# Designing a minibinder for an IS4-like transposase domain

A tryptophan, with its broad ring and hydrogen-bonding NH, stands out in this largely helical site, where nonpolar side chains mix with serines and arginines. The target is a bacterial transposase IS4-like domain-containing protein, and the binder is an 87-residue miniprotein. All structures and binding effects described here are computed, not measured.

Target sequence: MKPREGWSTASRSLPRKRLFPSSSPITDIIKKDRGEIYYGHKICLTTGRSNLISDCLIVKGNPADSSLTVEMLDRHDQIYGRYPLKVALDGGFASKANLKAAKARQIKDVCFAKKRGLKEEDMCRSVWMYKKLRRFRAGIESSISWLKRCFGLWRCTWKSFESFKSYVWVSVVSANLFTLARGARMANA

Starting binder: MTKEEKIKMLEYQAEPLGNFIKDDPEAVEEFLEIFLDHMNESKDLDISEEEKKEIARELREYLKEHKVTNLKDLVREILKVLLKILS

A model of the two together, with the target as the first chain:
Amino acid sequence: MKPREGWSTASRSLPRKRLFPSSSPITDIIKKDRGEIYYGHKICLTTGRSNLISDCLIVKGNPADSSLTVEMLDRHDQIYGRYPLKVALDGGFASKANLKAAKARQIKDVCFAKKRGLKEEDMCRSVWMYKKLRRFRAGIESSISWLKRCFGLWRCTWKSFESFKSYVWVSVVSANLFTLARGARMANA
Amino acid sequence: MTKEEKIKMLEYQAEPLGNFIKDDPEAVEEFLEIFLDHMNESKDLDISEEEKKEIARELREYLKEHKVTNLKDLVREILKVLLKILS
Repeated sequence: MKPREGWSTASRSLPRKRLFPSSSPITDIIKKDRGEIYYGHKICLTTGRSNLISDCLIVKGNPADSSLTVEMLDRHDQIYGRYPLKVALDGGFASKANLKAAKARQIKDVCFAKKRGLKEEDMCRSVWMYKKLRRFRAGIESSISWLKRCFGLWRCTWKSFESFKSYVWVSVVSANLFTLARGARMANA
Repeated sequence: MTKEEKIKMLEYQAEPLGNFIKDDPEAVEEFLEIFLDHMNESKDLDISEEEKKEIARELREYLKEHKVTNLKDLVREILKVLLKILS
């Protein structure tokens, strides 16, 4: 089995199950902030429990967040080799179709921050789980505000979509480097 | 997520950078300067001004002394320096 396409394209599929164990906490639960526009492109960030950025979806223009939900879930499977068990998403990603699609992918708990006509019992296995995931997601904005400022910096005025994507990913990798280093400092303190 | 799993994820994310960003000394140097700008932009990182200066000095000295031609190797060195100084 060849290493697949992942190293030759940024989001291409990866060697399955080589990077993470099947039940790793980062692959089990993710949260997603609303998409935001920088220089005519929408950036949607995904984080896990440890505040590491697990994915960054970059698309041209301003498609509705709800039109990106399934792609974000499928990218997680492509990158980490499985769908998450639990997801907490901004309300802009919500729709009946998106909930159905997430459940078809065996995601046990799907929390949209605004219900938008969906019932908690259809989203999550319990009201307690829905509330837990909603609180989990509520912390995302402060944890990524620094990174969003980086997206808006002068250096982000690149002339091509590929250069823009490179800058965005450099920024994401930098954020994860600092998060990892700070975690080691706290563990050793 | 274990420390090892976090490092594997970081190495995985860095691999596409080598495929999207041209591997040459100018791209490596540009990445470093963006990284250093980001470090200096945020007071939220809990990194002292002395630590920031030392990190920048070590990384710039590393690039002067070594011919780093790909971003994956730079990312690995950045992590090494961060762990050395911040741990």

Each design applies several edits to the running best, initially the starting binder, and is compared with it.

## 1. Q13I, E15Y, H38T, S42I

These edits bring a large predicted loss. In the starting binder, Q13 on helix 1 hydrogen-bonds to target N176 and the backbone of target I53. Binder H38 on helix 2 lies against target W146, C150 and Y167 and hydrogen-bonds to S171. An isoleucine side chain cannot replace glutamine's bonds, and threonine is much smaller than histidine. Either could matter, but this design cannot be reliably placed on the target.

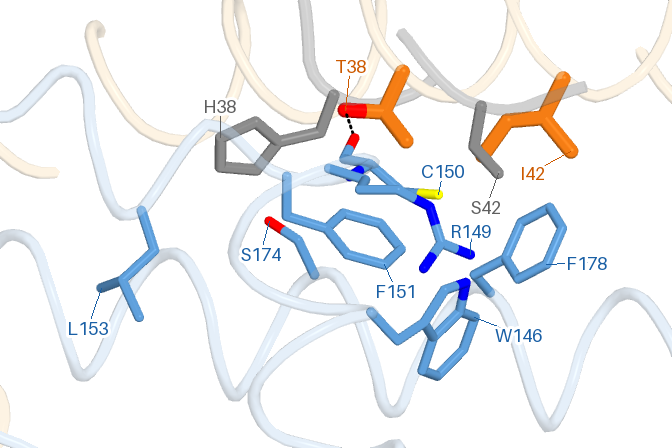
H38T and S42I near target W146, C150 and F178, with old side chains gray, new ones orange and target residues blue. Each close-up shows one of several predicted models, with close polar atoms joined by dashes; the discussion ignores those that don't recur across predictions.

## 2. E5P, L17I, I34K, L86P

This design is predicted to bind worse. Binder I17 reaches target V170 and V173 as well as W169, but K34 leaves the target patch at Y167 and V170 as the binder shifts. E5P gives up target F20 and P21, and L86P loses a backbone hydrogen bond to target R185. Both prolines fall in helices, which they may distort.

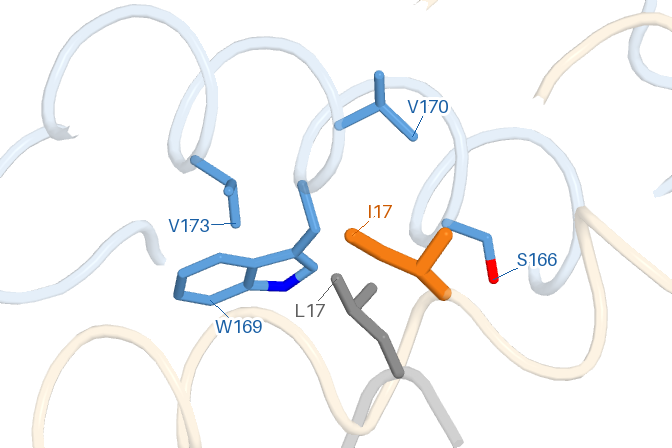
L17I beside target W169, V170 and V173.

## 3. M9A, Y12K, S42L, L74I

The combination is predicted to be neutral. On helix 1, M9A removes packing against target F20, I26 and L52, and Y12K does the same at target L14, L19 and I79. Binder L42 touches target C150 in addition to W146, while position 74 has no lasting contact. The loop leucine may offset the losses, or those helix contacts may be dispensable.

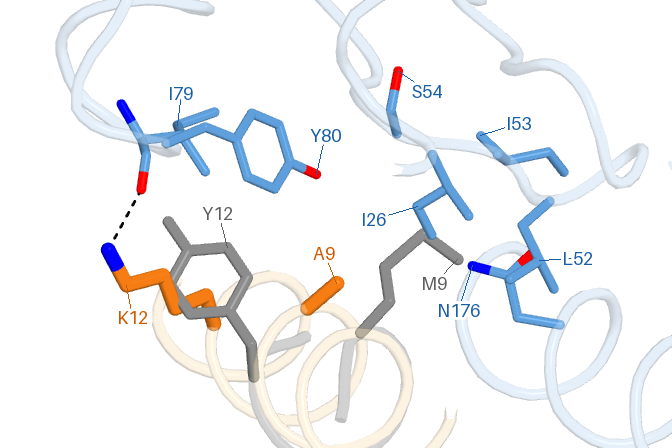
Y12K and M9A with target I26, L52, I79 and Y80.

## 4. F35L, M39V, S87Q

The modelled interaction gets weaker. Binder F35 on helix 2 spans target S174, L177 and F178, whereas leucine keeps only S174. Binder V39 still meets target F178, and the terminal residue remains peripheral. The binder also shifts, breaking the salt bridge from its D37 to target R155. Loss of the broad aromatic ring is a plausible cause.

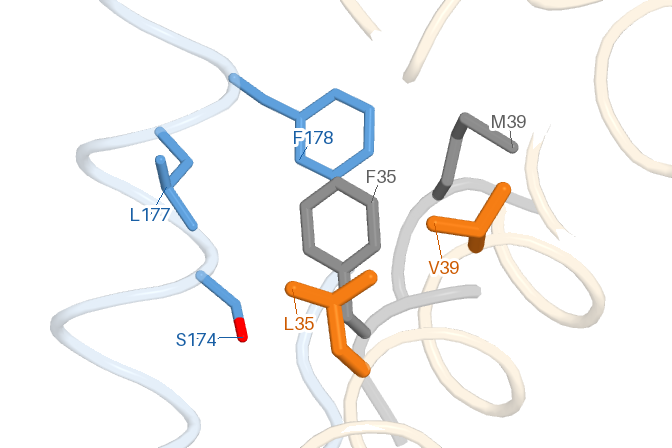
F35L and M39V facing target S174, L177 and F178.

## 5. F31I, D44Y, E51Q

Predicted binding stays about the same. Binder I31 covers target V170 as phenylalanine does. In the loop, D44Y trades a backbone hydrogen bond to target R182 for packing against target W146. On helix 3, E51Q removes the salt bridge to target R185, suggesting that this charge pair is dispensable or compensated.

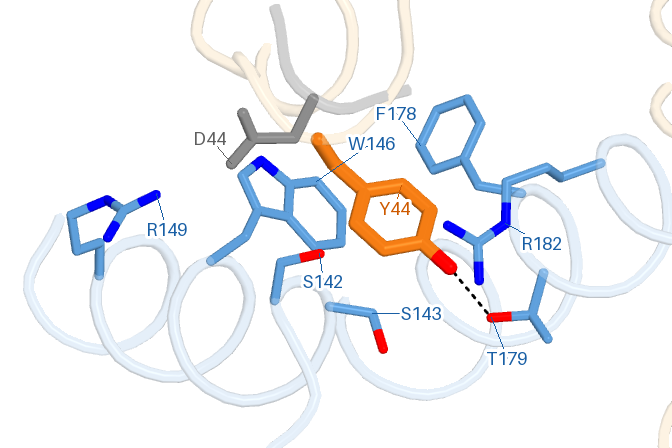
D44Y near target W146, R149 and R182.

## 6. M1H, L10K, I21H, H38V

Together these edits are predicted to be deleterious. L10K replaces a leucine resting on target L177 and L180 with a charged residue that finds no stable partner. M1H and I21H lose target I26 and S166, respectively. Binder V38 still touches target W146 and C150 but lacks the hydrogen bond to S171. With so many losses, no single edit can be blamed.

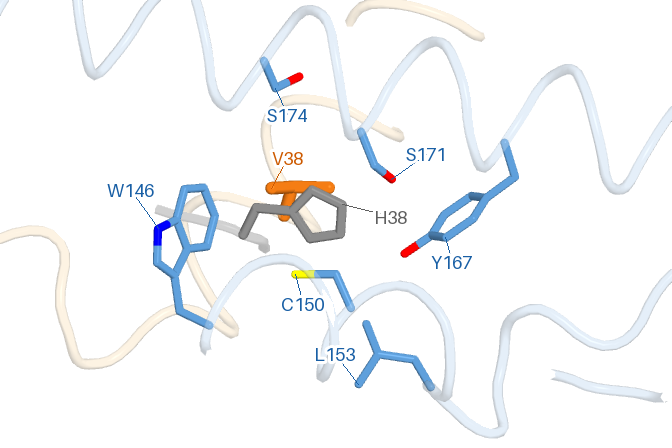
H38V among target W146, C150, Y167 and S171.

## 7. K6L, I21K, L82V

The result is a predicted loss. Binder L82 on helix 4 nestles among target L177, F178 and A181, and the shorter valine only grazes L177 and A181. Binder L6 preserves the contact with target L180, while K21 loses target S166. Reduced nonpolar packing may be responsible, although the whole binder also moves.

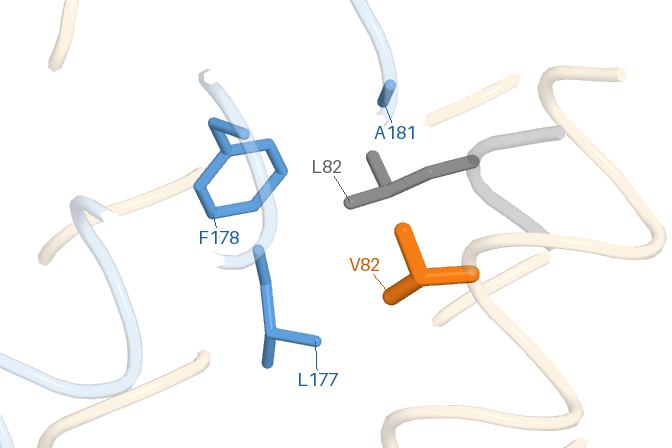
L82V opposite target L177, F178 and A181.

## 8. E5Q, K6L, N19D, S42D

This design is predicted to bind far worse. N19D exchanges a contact with target S8 for a place near target E162, where like charges may repel. E5Q loses target F20 and P21, while binder L6 keeps target L180. Binder D42 forms a salt bridge with target R182, but the one between binder D37 and target R155 disappears. A new charge pair does not guarantee a better interface.

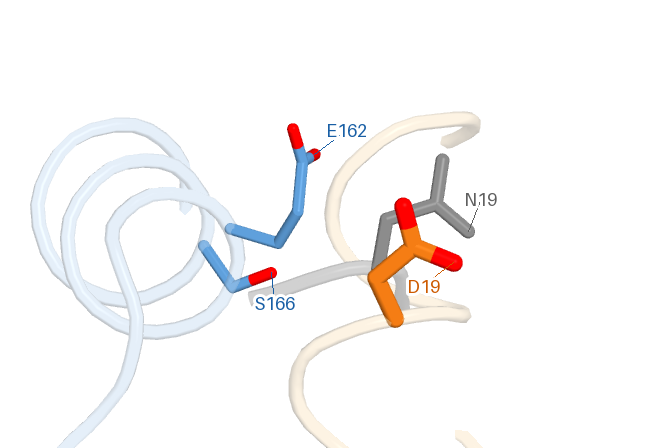
N19D near target E162 and S166, with the old binder overlaid on the new pose.

## 9. I7L, F35L, S42D

The modelled interaction weakens. Binder position 7 makes no persistent contact before or after. Binder D42 gains a hydrogen bond to target W146 and a salt bridge to target R149, while binder L35 keeps target S174 and F178 but misses L177. Both F35L designs lose that contact, which supports a role for the ring without isolating it.

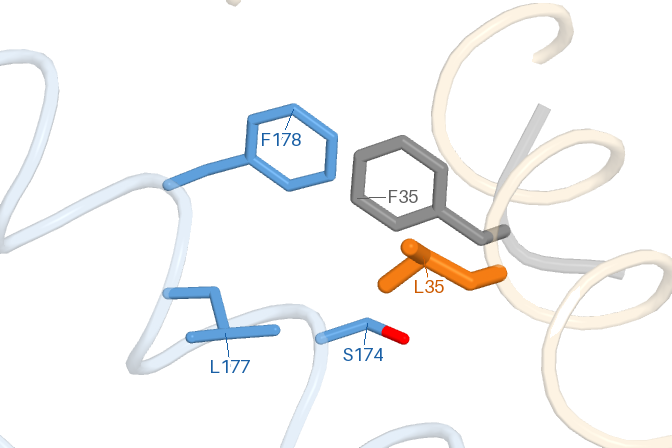
F35L against target S174, L177 and F178.

## 10. F20I, L79I, L82V

These edits give a predicted loss. Binder position 20 only skims the target with either side chain. The clearer change is on helix 4: I79 loses target L180, V82 has no stable contact, and the unedited I78 slips off target L177. As in design 7, valine seems too short for position 82.

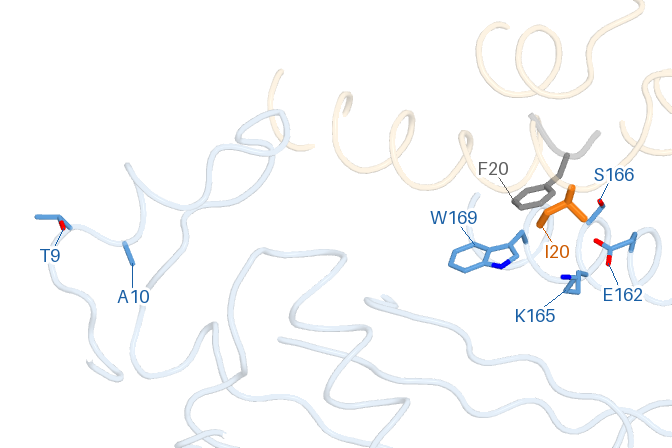
F20I near target E162, K165, S166 and W169.

## 11. L17A, F20Y, L79Y

This design is predicted to bind better. Binder A17 keeps target W169, adds V170 and makes a backbone hydrogen bond to target S166. Binder Y20 settles against target E162, S163 and S166, a stretch that phenylalanine only brushes, and Y79 retains target L177 and L180. The small alanine may let helix 1 approach more closely. All three edits carry forward into the new running best.

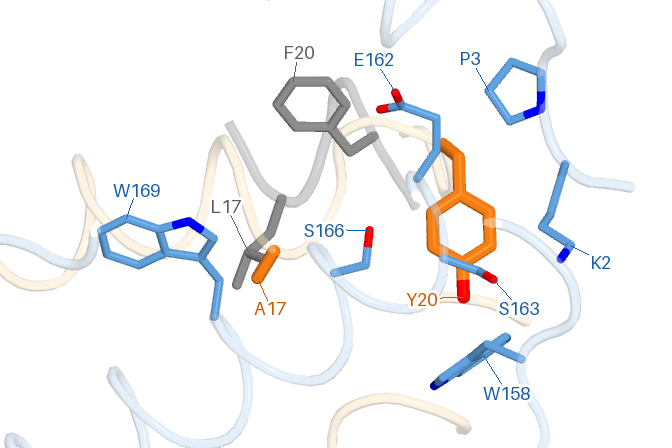
F20Y and L17A with target E162, S163, S166 and W169.

## 12. V75A, L83H, L86M

These helix 4 edits are predicted to be deleterious. Binder V75 rests on target V173, which alanine scarcely reaches. Binder H83 stays marginal, while M86 keeps the backbone bond to target R185 and adds packing there and at A181. Farther away, binder H38 loses its packing against target W146, C150 and Y167. The losses at binder positions 75 and 38 may outweigh the added contacts.

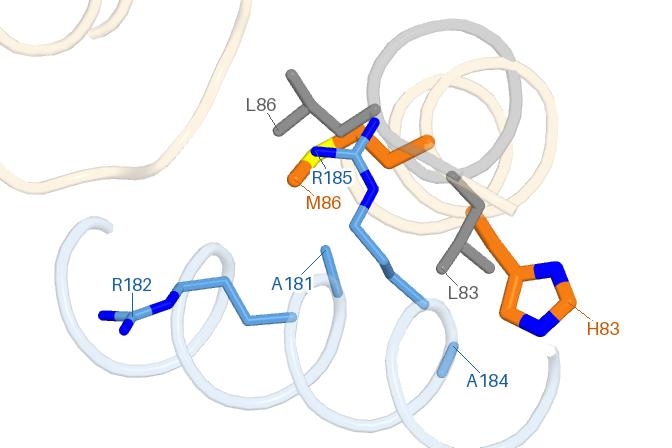
L86M and L83H beside target A181, A184 and R185.

## 13. M9A, Y12Q, A17P, N19D

The modelled interaction gets weaker. M9A gives up target F20, I26, L52 and N176, and Y12Q loses firm contact with target L19 and I79. Binder P17 keeps only target W169, and D19 lies at the fringe of target E162. Binder Q13 also loses its bond to target I53. Since M9A appears in neutral design 3, helix distortion by proline or the other edits may matter more.

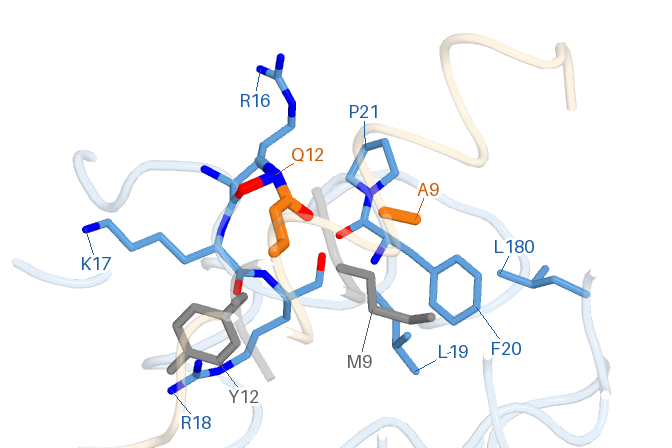
Y12Q and M9A near target R18, L19, F20 and P21.

## 14. L10V, Q13W, A14L, K22I

The predicted loss is large. Binder W13 lies against target I53, S54 and N176 but makes neither of glutamine's hydrogen bonds. Binder V10 keeps target L177 while losing N176 and L180. In the shifted binder, L14 has no lasting partner and I22 meets target G6. Both replacements of Q13 accompany large predicted losses, suggesting that nonpolar bulk cannot substitute for its amide.

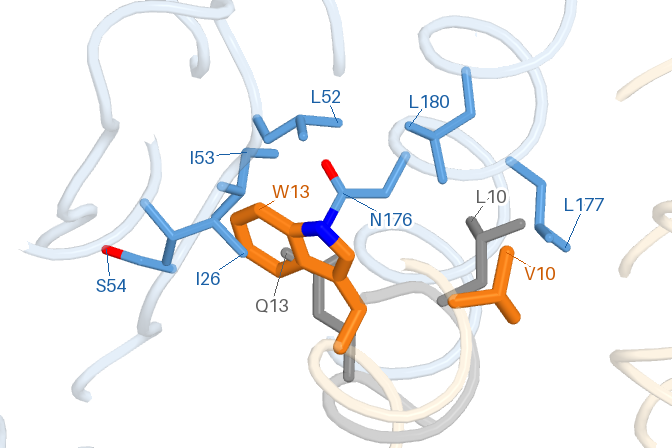
Q13W and L10V with target I53, N176, L177 and L180, the old binder being overlaid on the new pose.

## 15. Y12I, P16L, I21M, H38F

These edits give a predicted gain. Binder F38 gives up histidine's hydrogen bonds but keeps target W146 and C150 and adds S174, A175 and F178, a mostly nonpolar setting suited to a phenyl ring. Binder I12 moves to target R16 and F20, while L16 takes over target I79 and retains W169. Removing proline may also steady helix 1. In the loop, M21 reaches target S166 and V170, where the running best's isoleucine has no stable contact. The contributions cannot be separated, and all four edits carry forward.

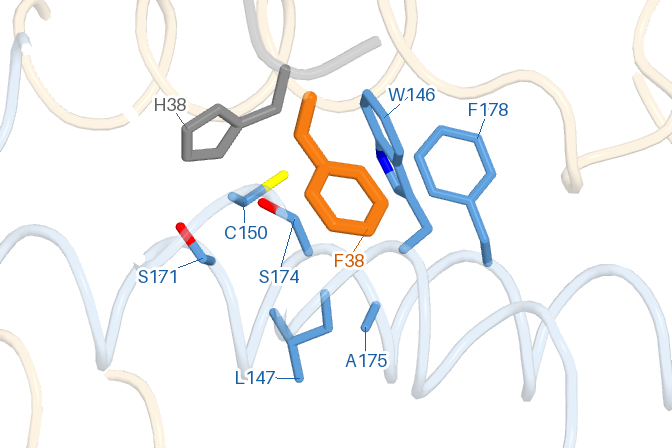
H38F among target W146, C150, S174, A175 and F178.

## 16. K8E, Y20F, E41K, D46G

The modelled interaction is essentially unchanged. Binder E8 trades packing against target L19 for a salt bridge with target R18. Binder F20 keeps target K165, S166 and W169, so the tyrosine hydroxyl appears unnecessary here. Binder K41 and G46 make only glancing contacts. These edits are not kept.

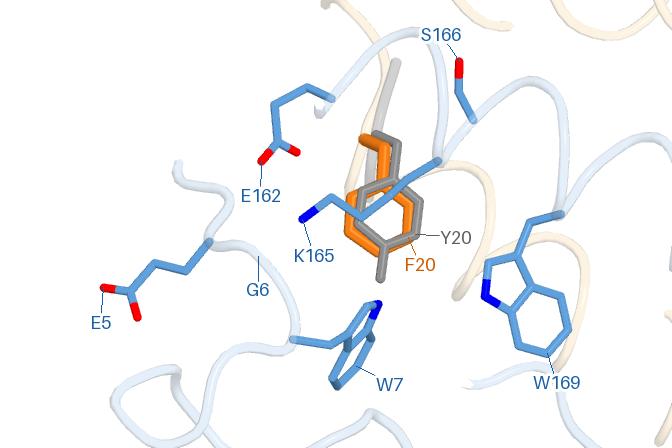
Y20F beside target E162, K165, S166 and W169.

## 17. N19E, F38V, E41W, I78Y

This set is predicted to be neutral. F38V exchanges the ring's broad packing for a contact with target F151. Meanwhile, binder W41 gains target W154 and R155, Y78 adds target F178 to L177, and E19 merely brushes target R12. The new aromatic residues may make up for the lost one. The running best stays as it is.

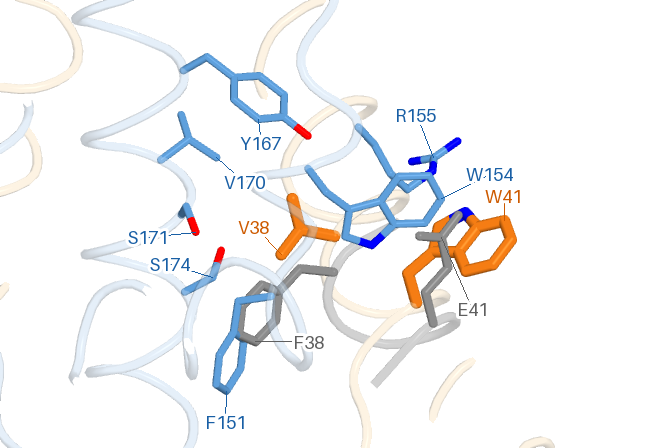
F38V and E41W near target F151, W154 and R155.

## What this target wants from a binder

The best design overall is design 15, which carries Y12I, P16L, L17A, F20Y, I21M, H38F and L79Y. It is predicted to bind better than the start, and its interface is modelled with confidence.

Final binder: MTKEEKIKMLEIQAELAGNYMKDDPEAVEEFLEIFLDFMNESKDLDISEEEKKEIARELREYLKEHKVTNLKDLVREIYKVLLKILS

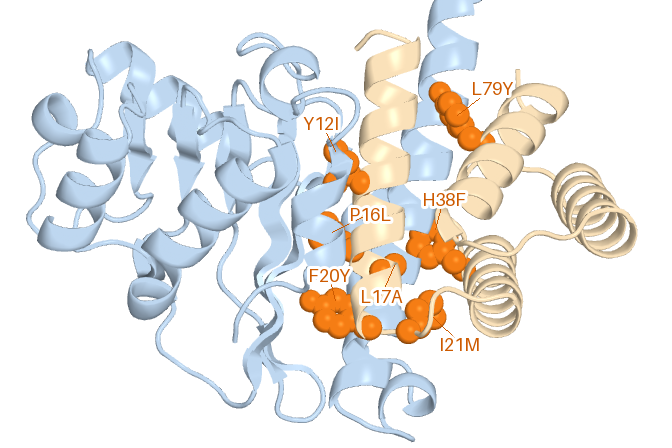
The final complex, with the target pale blue, the binder pale orange and side chains that differ from the start shown as orange spheres.

Because every edit comes in a group, preferences at single positions are inferences. The predictions favor broad nonpolar coverage of target L177, F178 and L180, supplied by binder L10, F35, L82 and a leucine or tyrosine at 79. They also favor a polar anchor, binder Q13, which finally bonds to target Y80, N176 and the backbone of I53.

Around this core, the favored binder combines leucine at 16, alanine at 17, an aromatic ring at 20 and methionine at 21, near target S166, W169 and V170. Phenylalanine at binder 38 suits the surface by target W146, although valine is tolerated in a design with added aromatics at 41 and 78.

The predictions argue against replacing binder Q13, shrinking F35 or L82, introducing helical prolines, or putting lysine at binder positions 10, 21 or 34. Aspartate at 19 or 42 appears only in predicted losses, and no edit that creates a salt bridge directly is part of a predicted gain. Overall, they favor fuller nonpolar packing around the glutamine's preserved hydrogen bonds.